# What a Tail Fiber Assembly Protein Asks of a Helical Minibinder

The target, tail fiber assembly protein from Erwinia pyrifoliae (possibly one domain of it): MKKYGIFKNYIPTPGTHAGALAAQFSAQFICDAQGNDWYELQHSFSDDTIKIVYDSAGVIQCASTDASTLWPSDACIAEINKNQLPKDFELPINTDGWQFDGKKIVPRAYTQEELQEKAGLIKENLLQLASDKIAPLRDAQELDIATDNEINELKLWMTYRVQINRIDITNAPNIKWPGMPDVSRR

The starting binder, a minibinder of 64 residues: SFTPEEIEAMEEIFVEVGSEQIKEFEKMAKNGKLSPESFRKLLQNFKQKFIAKFLEWLKEKKEQ

A model of the two together, with the target as the first chain:
């Protein structure tokens, strides 16, 4: 298994073509811990393997069959055979739920702090959504021009917002999110 | 500095990579995925691909 990293920025030797590109075009160059340049190294992989880019915690950030599409700055890279991929693993990566344990791709183990942060963002987004729905409905009620449907919708959204506000994110990931009101208008 | 032959290669690579990037830009715009962040990422990718292809051209030239 080919593994390289951590890749860091470096300044190519002055007087070389790489040095001229860095100096004259502000081109960025990265190399691994052994000084292997990424523009050179990316040609060393097989076309039929998967290359994964992962951080120091092992979290996979991107992956491709074509290494030239990857830029492993402040990260590591590993070459994985297609027959070693987990069943649910798909390209391109659209999730943060995979990590590399040094041998294989495995589901990510989130910390309690990470789980609570995710729940907190969900809670904040739902509170904002409910507030945005409530504002015009409350205005219509205060102006005494709300329809019966608008009054009912206002009550549903206010009830929802109270329920969301009471969610304790320290219970993550075991949180039962209240059902969002679905009010269709014709 | 760069020789006239190297500059000509840069121009050809610039056009080749640039046309690929324009296609990707248009795809992002049509799919509603264009943002300041995705546009900056596209520009960085363009620069990285240009440098990679030019360095590869230089290596192949030396091997001849």
């Amino acid at each position: 298994m080919k593994k390289y990293g951590i890749f860091k920025n470096y300044i190519p030797t002055p007087g070389t073509h790489a040095g001229a590109l860095a100096a004259q075009f502000s081109a960025q160059f990265i190399c691994d811990a052994q000084g292997n340049d990424w523009y050179e190294l990316q040609h060393s992989f097989s076309d039929d393997t998967i290359k994964i880019v992962y951080d120091s915690a092992g979290v996979i950030q991107c992956a491709s069959t074509d290494a030239s599409t990857l830029w492993p700055s402040d990260a590591c890279i590993a070459e994985i055979n297609k027959n070693q991929l987990p069943k649910d693993f798909e390209l391109p990566i659209n999730t943060d739920g995979w990590q590399f344990d040094g041998k294989k791709i495995v589901p990510r183990a989130y910390t309690q702090e990470e789980l609570q942060e995710k729940a907190g963002l969900i809670k904040e987004n739902l509170l904002q959504l409910a507030s945005d729905k409530i504002a015009p409905l409350r205005d219509a009620q205060e102006l005494d021009i709300a329809t019966d449907n608008e009054i009912n919708e206002l009550k549903l959204w206010m009830t929802y917002r109270v329920q969301i506000n009471r969610i304790d994110i320290t219970n993550a990931p075991n949180i039962k999110w209240p059902g969002m009101p679905d009010v269709s208008r014709r | 500095s760069f020789t006239p032959e190297e500059i000509e290669a840069m121009e050809e690579i610039f056009v080749e990579v640039g046309s690929e990037q324009i296609k990707e830009f248009e795809k992002m715009a049509k799919n509603g995925k264009l943002s300041p962040e995705s546009f900056r990422k596209l520009l960085q990718n363009f620069k990285q691909k240009f440098i990679a292809k030019f360095l590869e051209w230089l290596k192949e030239k030396k091997e001849q």

The site on the target is a mostly nonpolar surface with polar edges. One target helix offers His17, Ala20, Leu21, Gln24 and Phe25, and a loop running on from it adds Ser26 to Phe29. A second helix brings Trp38, Tyr39, Gln42 and His43. Beyond these lies a stretch from Asp66 to Trp71, part helix and part loop.

The starting binder met this surface with Phe2 in its N-terminal loop, Glu6 and Met10 on helix 1, and a long row of residues on helix 2. Every structure and every binding result described here was computed, not measured in a laboratory. Each mutant below is compared with the incumbent, the best design up to that point.

## Helix 2 beside Trp71 and Tyr39

The first mutant carried two mutations on helix 2, Gln48Lys and Leu55Ala. Predicted binding was sharply reduced, and the incumbent stayed. Gln48 had rested against the target's Trp71, while Leu55 had filled a nonpolar patch made by the target's Leu21, Phe29 and Tyr39. Neither replacement settled into a clear position. Alanine offers far less nonpolar surface than leucine, and lysine adds a charge, so either change may have hurt; the pair cannot be separated.

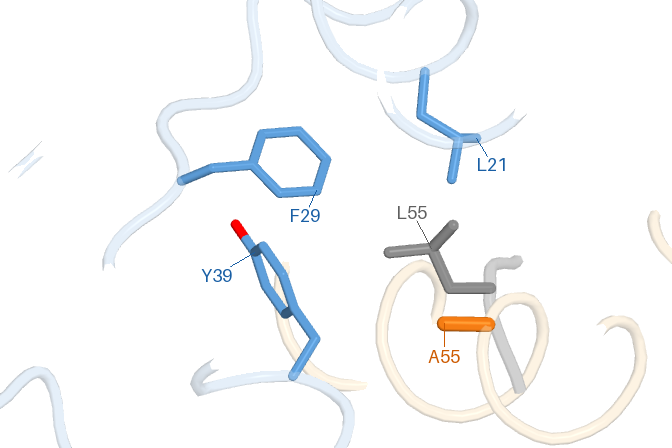
Leu55Ala near the target's Leu21, Phe29 and Tyr39, with the old side chain in gray, the new one in orange and the target's residues in blue. Here and below, any dashes link polar atoms that lie close in one sampled model; a bond that most other predictions lack is treated as absent in the text.

Next came Gln48Ser alone. Predicted binding was reduced, so glutamine was kept. Ser48 still touched the target's Trp71, but the binder's Ile51 lost its contact with the target's Leu21. Serine is smaller than glutamine, and probably had less to offer the surface around it.

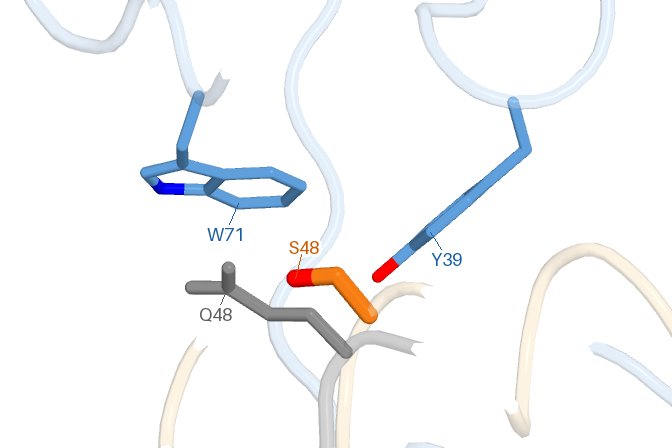
Gln48Ser near the target's Tyr39 and Trp71.

Leu55Trp then tried a much bulkier side chain at position 55. It brought a predicted loss, and Leu55 remained. The contacts leucine had made with the target's Leu21, Phe29 and Tyr39 gave way to an uncertain placement for the tryptophan. The likely reason is size: the ring system may simply be too large for a space that leucine filled.

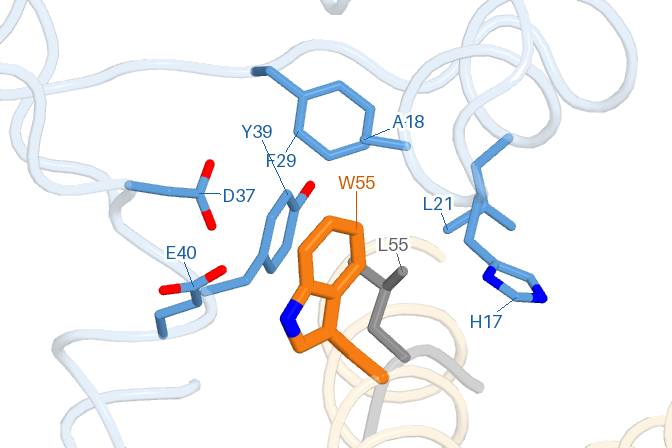
Leu55Trp among target residues including Leu21, Phe29, Tyr39 and Glu40.

## The far end of helix 2, and back to position 48

Lys59Tyr changed a residue near the end of helix 2. Predicted binding was reduced, and the mutation was dropped. Lys59 had formed a salt bridge with the target's Glu40; Tyr59 held no lasting contact with the target. The binder's Gln48 gained hydrogen bonds to the target's Trp38 and Gln42, yet these did not make up the difference. Losing a positive charge next to an acidic residue is a plausible cause.

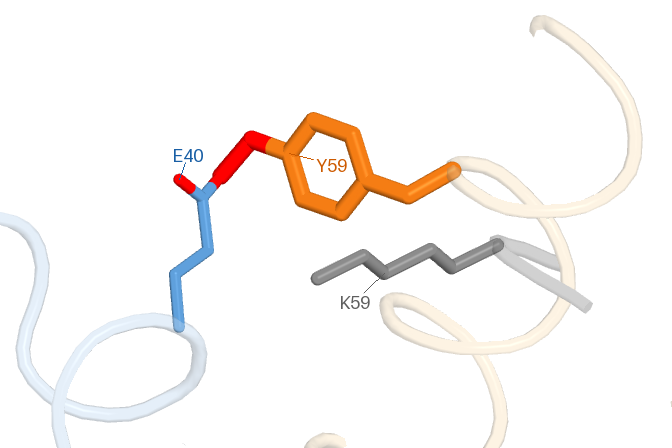
Lys59Tyr near the target's Glu40.

Gln48Asp returned to the position facing Trp71. This too was a predicted loss, leaving the incumbent in place. Where glutamine had lain against the target's Trp71, the model could not place the aspartate with confidence. Aspartate carries a full negative charge and glutamine none, and that charge probably sat poorly beside a large aromatic ring.

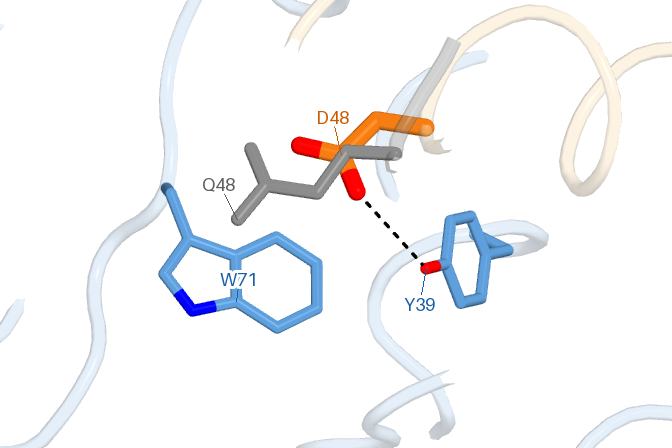
Gln48Asp near the target's Tyr39 and Trp71.

Leu58Tyr altered a helix 2 residue that faces the target's first helix. Predicted binding was essentially unchanged, so the incumbent was retained. Both the old leucine and the new tyrosine rested against the target's His17. Tyrosine's ring still presents nonpolar surface, which may be why the swap cost nothing.

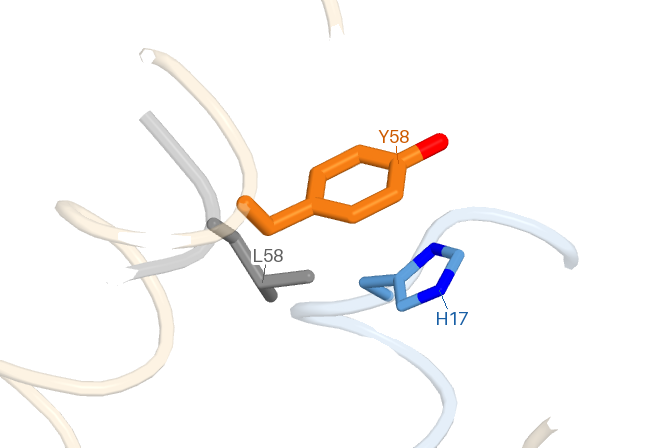
Leu58Tyr beside the target's His17.

## The N-terminal loop, helix 1 and position 52

Phe2Leu changed the residue in the N-terminal loop. Predicted binding was reduced, and Phe2 was kept. The phenylalanine had covered the target's His17, Ala20 and Leu21, whereas Leu2 only grazed the target's Gln24. The binder's Glu6 also lost its hydrogen bond to the target's His17. Leucine is nonpolar too, so the aromatic ring, with its broader surface, may be what this spot rewards.

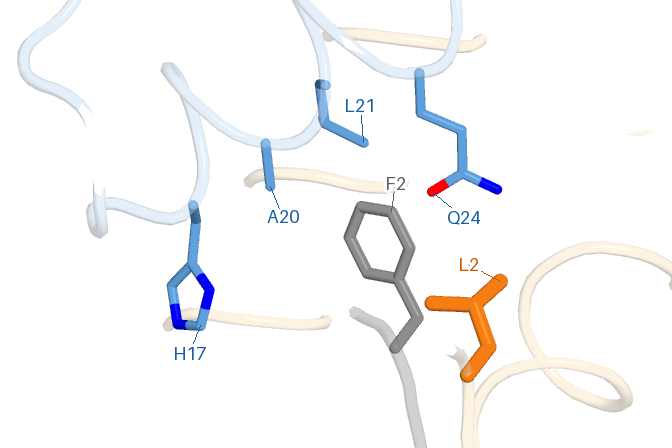
Phe2Leu near the target's His17, Ala20, Leu21 and Gln24.

The following mutant paired Gln48Asn with Ala52Pro, both on helix 2. Predicted binding was about the same, and neither mutation was carried forward. Asn48 exchanged glutamine's contact with the target's Trp71 for hydrogen bonds to the backbone of the target's Ser68 and Leu70, and its own backbone bonded to the target's Gln42. Pro52 touched the target's Tyr39, as alanine had, and His43 as well. Meanwhile the binder's Lys47 lost its bonds to the target's backbone. Proline fits poorly inside helices, so a gain at one position may have hidden a cost at the other, but the pair cannot show this.

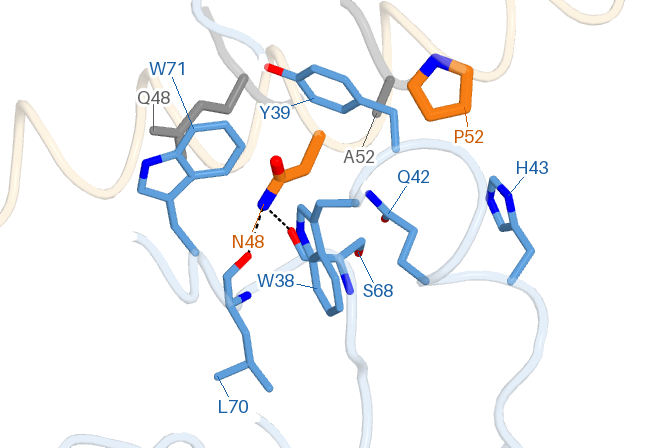
Gln48Asn and Ala52Pro among target residues including Trp38, Gln42, His43 and Ser68.

Glu6Asp and Leu58Phe were then combined, one on each helix. Again predicted binding held level, and the incumbent stood. Asp6 kept both the hydrogen bond and the contact that Glu6 had made with the target's His17, and Phe58 met the same histidine as Leu58 had. Each swap preserved the basic character of its side chain, acidic in one case and nonpolar in the other, which fits the flat result.

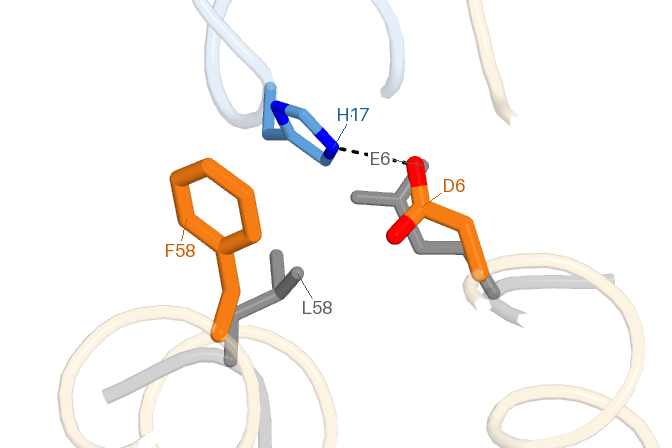
Glu6Asp and Leu58Phe around the target's His17.

Ala52Ile enlarged the side chain at position 52. No real change in predicted binding followed, and alanine stayed. Ala52 had touched only the target's Tyr39, while Ile52 also reached Gln42 and Ser68. At the same time, the binder's Lys47 lost its hydrogen bonds to the target's backbone. The extra reach was nonpolar and the newly met residues polar, so it may have been worth little.

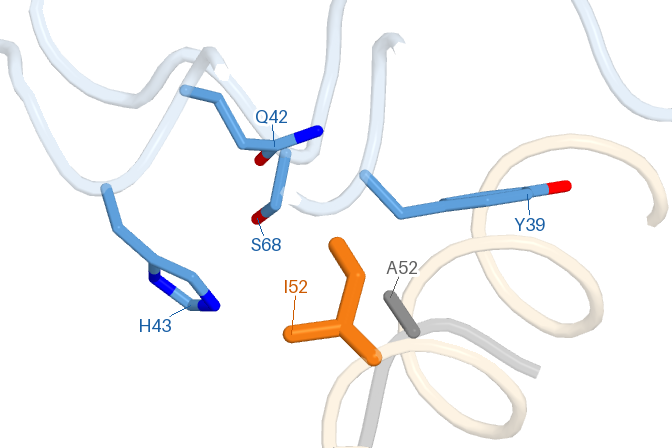
Ala52Ile near the target's Tyr39, Gln42, His43 and Ser68.

Glu6Pro went back to helix 1. Predicted binding was reduced, and the glutamate was kept. Glu6 had bonded to and rested against the target's His17; the proline had no clear placement there. Proline has neither a charge nor a polar group on its side chain, so losing the acidic group is one possible reason.

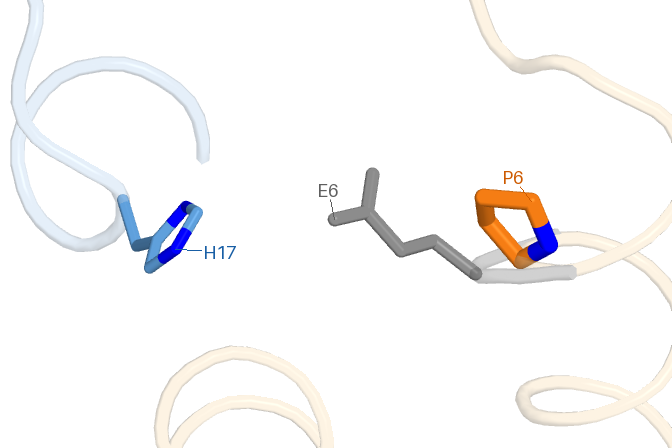
Glu6Pro beside the target's His17.

## Helix 2 over the Phe25 to Phe29 stretch

Lys47Arg swapped one positively charged residue for another. Predicted binding was unchanged, and Lys47 remained. The lysine had formed hydrogen bonds to the backbone of the target's Phe25 and Ser26, but Arg47 kept no lasting hold on the target. Those bonds were apparently not worth much to the predicted result.

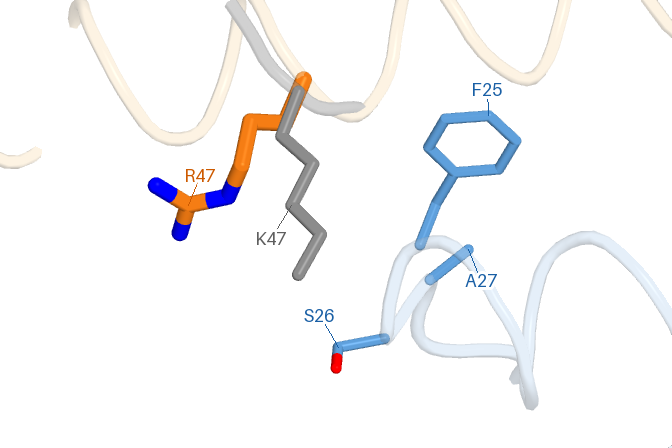
Lys47Arg near the target's Phe25, Ser26 and Ala27.

Ile51Leu and Leu55Gly came together, one helical turn apart. The predicted loss was large, and both were discarded. Ile51 had lain against the target's Leu21, Ala27 and Tyr39, and Leu55 against Leu21, Phe29 and Tyr39; neither new residue found a dependable position. Glycine has no side chain to cover a nonpolar patch, a likely contributor, though the share owed to Ile51Leu is unknown.

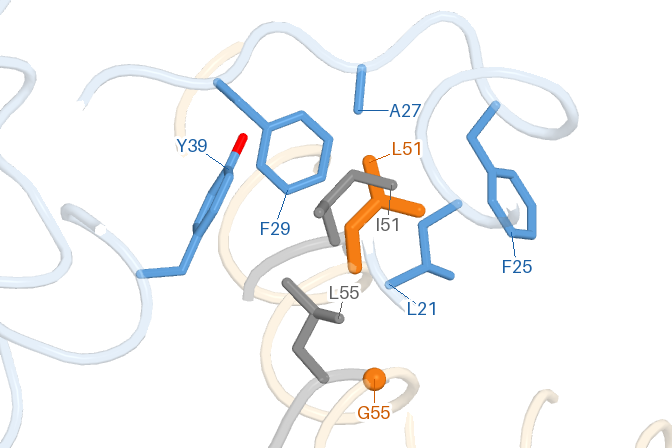
Ile51Leu and Leu55Gly among the target's Leu21, Phe25, Ala27, Phe29 and Tyr39.

Another pair on the same face joined Lys47Gln to Ile51Val. Predicted binding was improved, and this mutant became the incumbent, carrying both mutations forward. Gln47 kept a hydrogen bond to the backbone of the target's Ser26 and now touched Ala27. Val51 gave up Leu21 and Ala27 but held Tyr39 and met Phe29. Valine is a slightly smaller nonpolar side chain and glutamine an uncharged polar one; both seem compatible with this stretch, but the gain cannot be assigned to either.

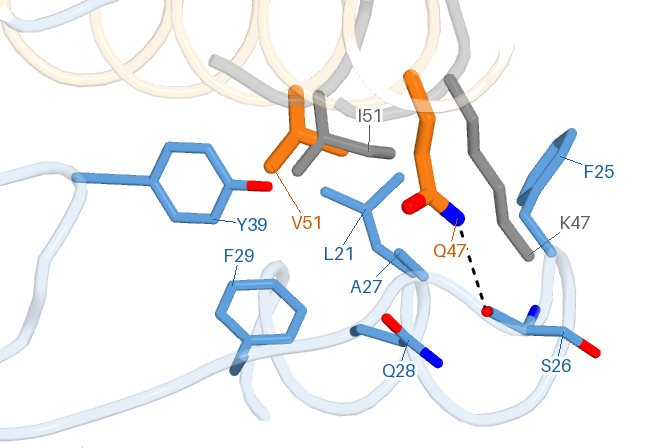
Lys47Gln and Ile51Val near target residues including Ser26, Ala27, Phe29 and Tyr39.

## The binder's edges and the Ser68 to Trp71 stretch

Phe2Thr was tried on the new incumbent. Predicted binding was sharply reduced, and phenylalanine was kept. Phe2 had been lying against the target's His17, Ala20, Leu21 and Phe25, and Thr2 held on to none of them. Threonine is small and partly polar, a poor match for a mainly nonpolar patch.

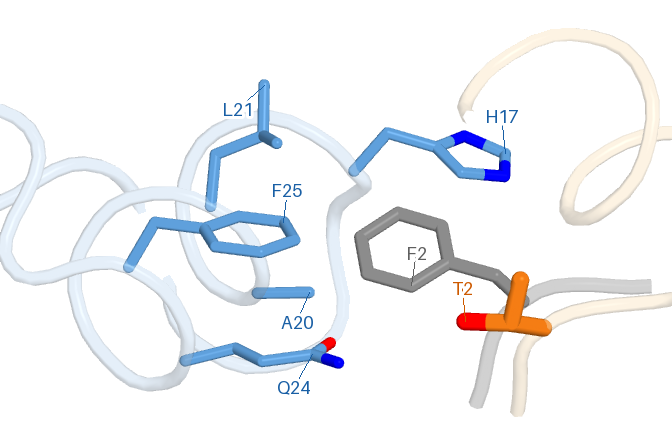
Phe2Thr near the target's His17, Ala20, Leu21, Gln24 and Phe25.

Gln48Asn appeared again, this time without a change at position 52. Predicted binding was improved, and Asn48 joined the incumbent. Glutamine had only rested against the target's Trp71. Asparagine kept that contact and added hydrogen bonds to the target's Trp38 and Gln42 and to the backbone of Ser68 and Leu70. The binder's Lys49 also gained a salt bridge with the target's Asp66. An uncharged side chain that can both donate and accept hydrogen bonds appears well suited to this polar edge.

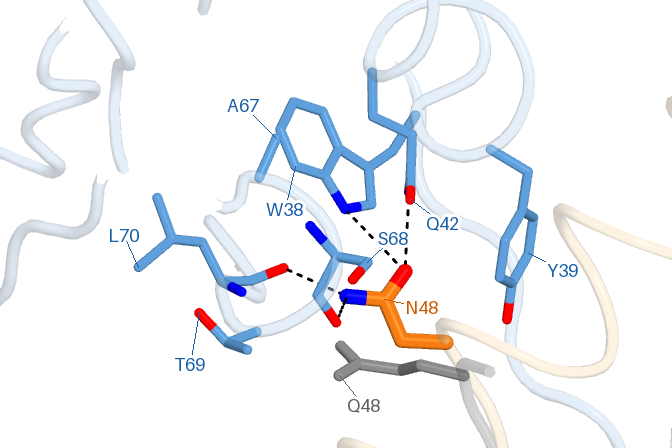
Gln48Asn near target residues including Trp38, Gln42, Ser68 and Leu70.

Ala52Lys came next. It gave a further predicted gain and was carried forward. Ala52 had touched the target's Tyr39, with its backbone bonded to His43; Lys52 instead lay along Gln42 and His43. Some contacts elsewhere were lost, including the hydrogen bond from the binder's Asn48 to the target's Trp38. A long side chain with a polar end may suit these polar neighbors better than a short nonpolar one.

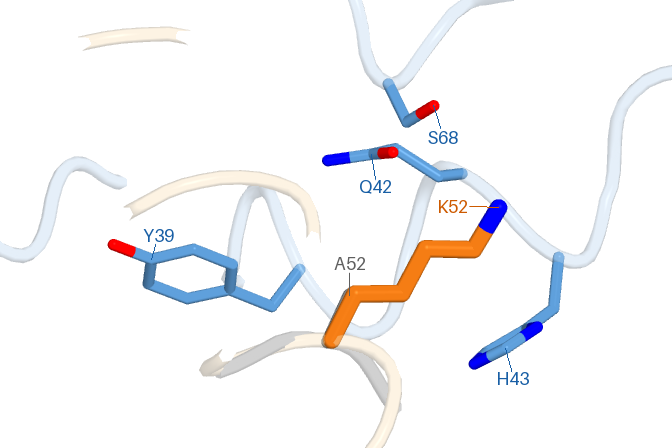
Ala52Lys near the target's Tyr39, Gln42, His43 and Ser68.

Glu6Asp was then tested by itself. Predicted binding was about the same, so Glu6 stayed. This time the shorter aspartate lost its steady contact with the target's His17, while the binder's Leu55 picked up contacts with His17, Leu21 and Phe29. Those shifts may have balanced out.

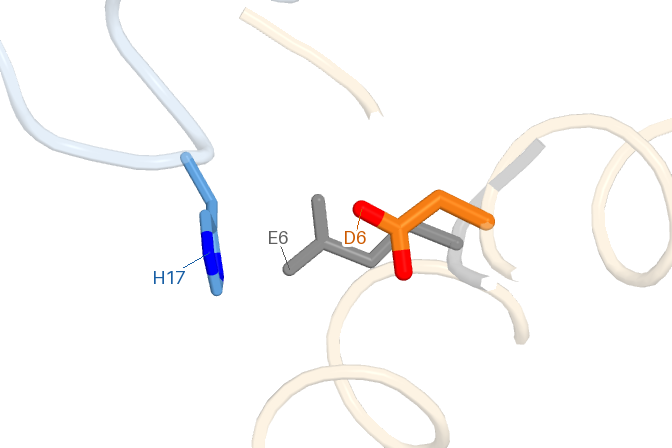
Glu6Asp beside the target's His17.

## The final design and what this target wants

The best design combined Lys47Gln, Gln48Asn, Ile51Val and Ala52Lys, and its predicted binding was greatly improved over the starting binder: SFTPEEIEAMEEIFVEVGSEQIKEFEKMAKNGKLSPESFRKLLQNFQNKFVKKFLEWLKEKKEQ

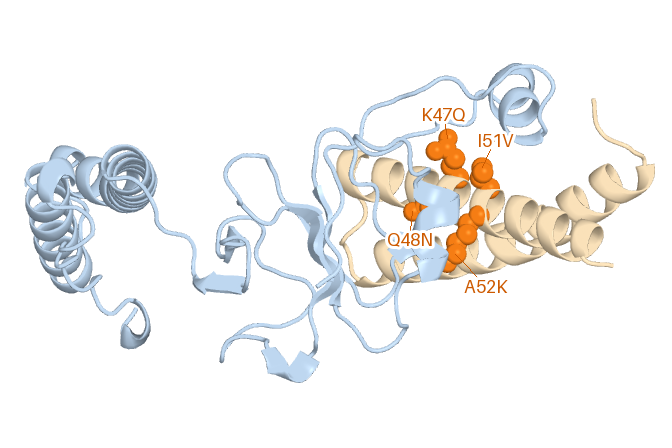
The whole final complex, with the target in pale blue, the binder in pale orange and the side chains that differ from the start as orange spheres.

The predictions favor a binder that covers the nonpolar center of this site and bonds to its polar edges. At position 2 they favor phenylalanine over the target's His17, Ala20, Leu21 and Phe25; leucine lost ground and threonine lost more. At position 55 they favor leucine. Tryptophan was worse, and alanine and glycine appeared only in pairs that failed badly. Position 51 accepts valine, though its gain came together with Gln47. Position 58 tolerates leucine or tyrosine, and probably phenylalanine.

Position 48 wants asparagine, which can bond to the target around Gln42, Ser68 and Leu70. Serine and aspartate were both predicted to be worse, and lysine was tried only alongside a damaging partner. At position 52, lysine beside Gln42 and His43 was favored, while isoleucine brought no gain. An acidic residue at position 6 looks safer than proline, although its contact with His17 does not seem essential. Lysine at position 59, near the target's Glu40, is better kept than replaced by tyrosine.

The things to avoid, then, are shrinking or overfilling the nonpolar center, and placing a negative charge against Trp71. Whether any of these designs binds in reality remains unknown.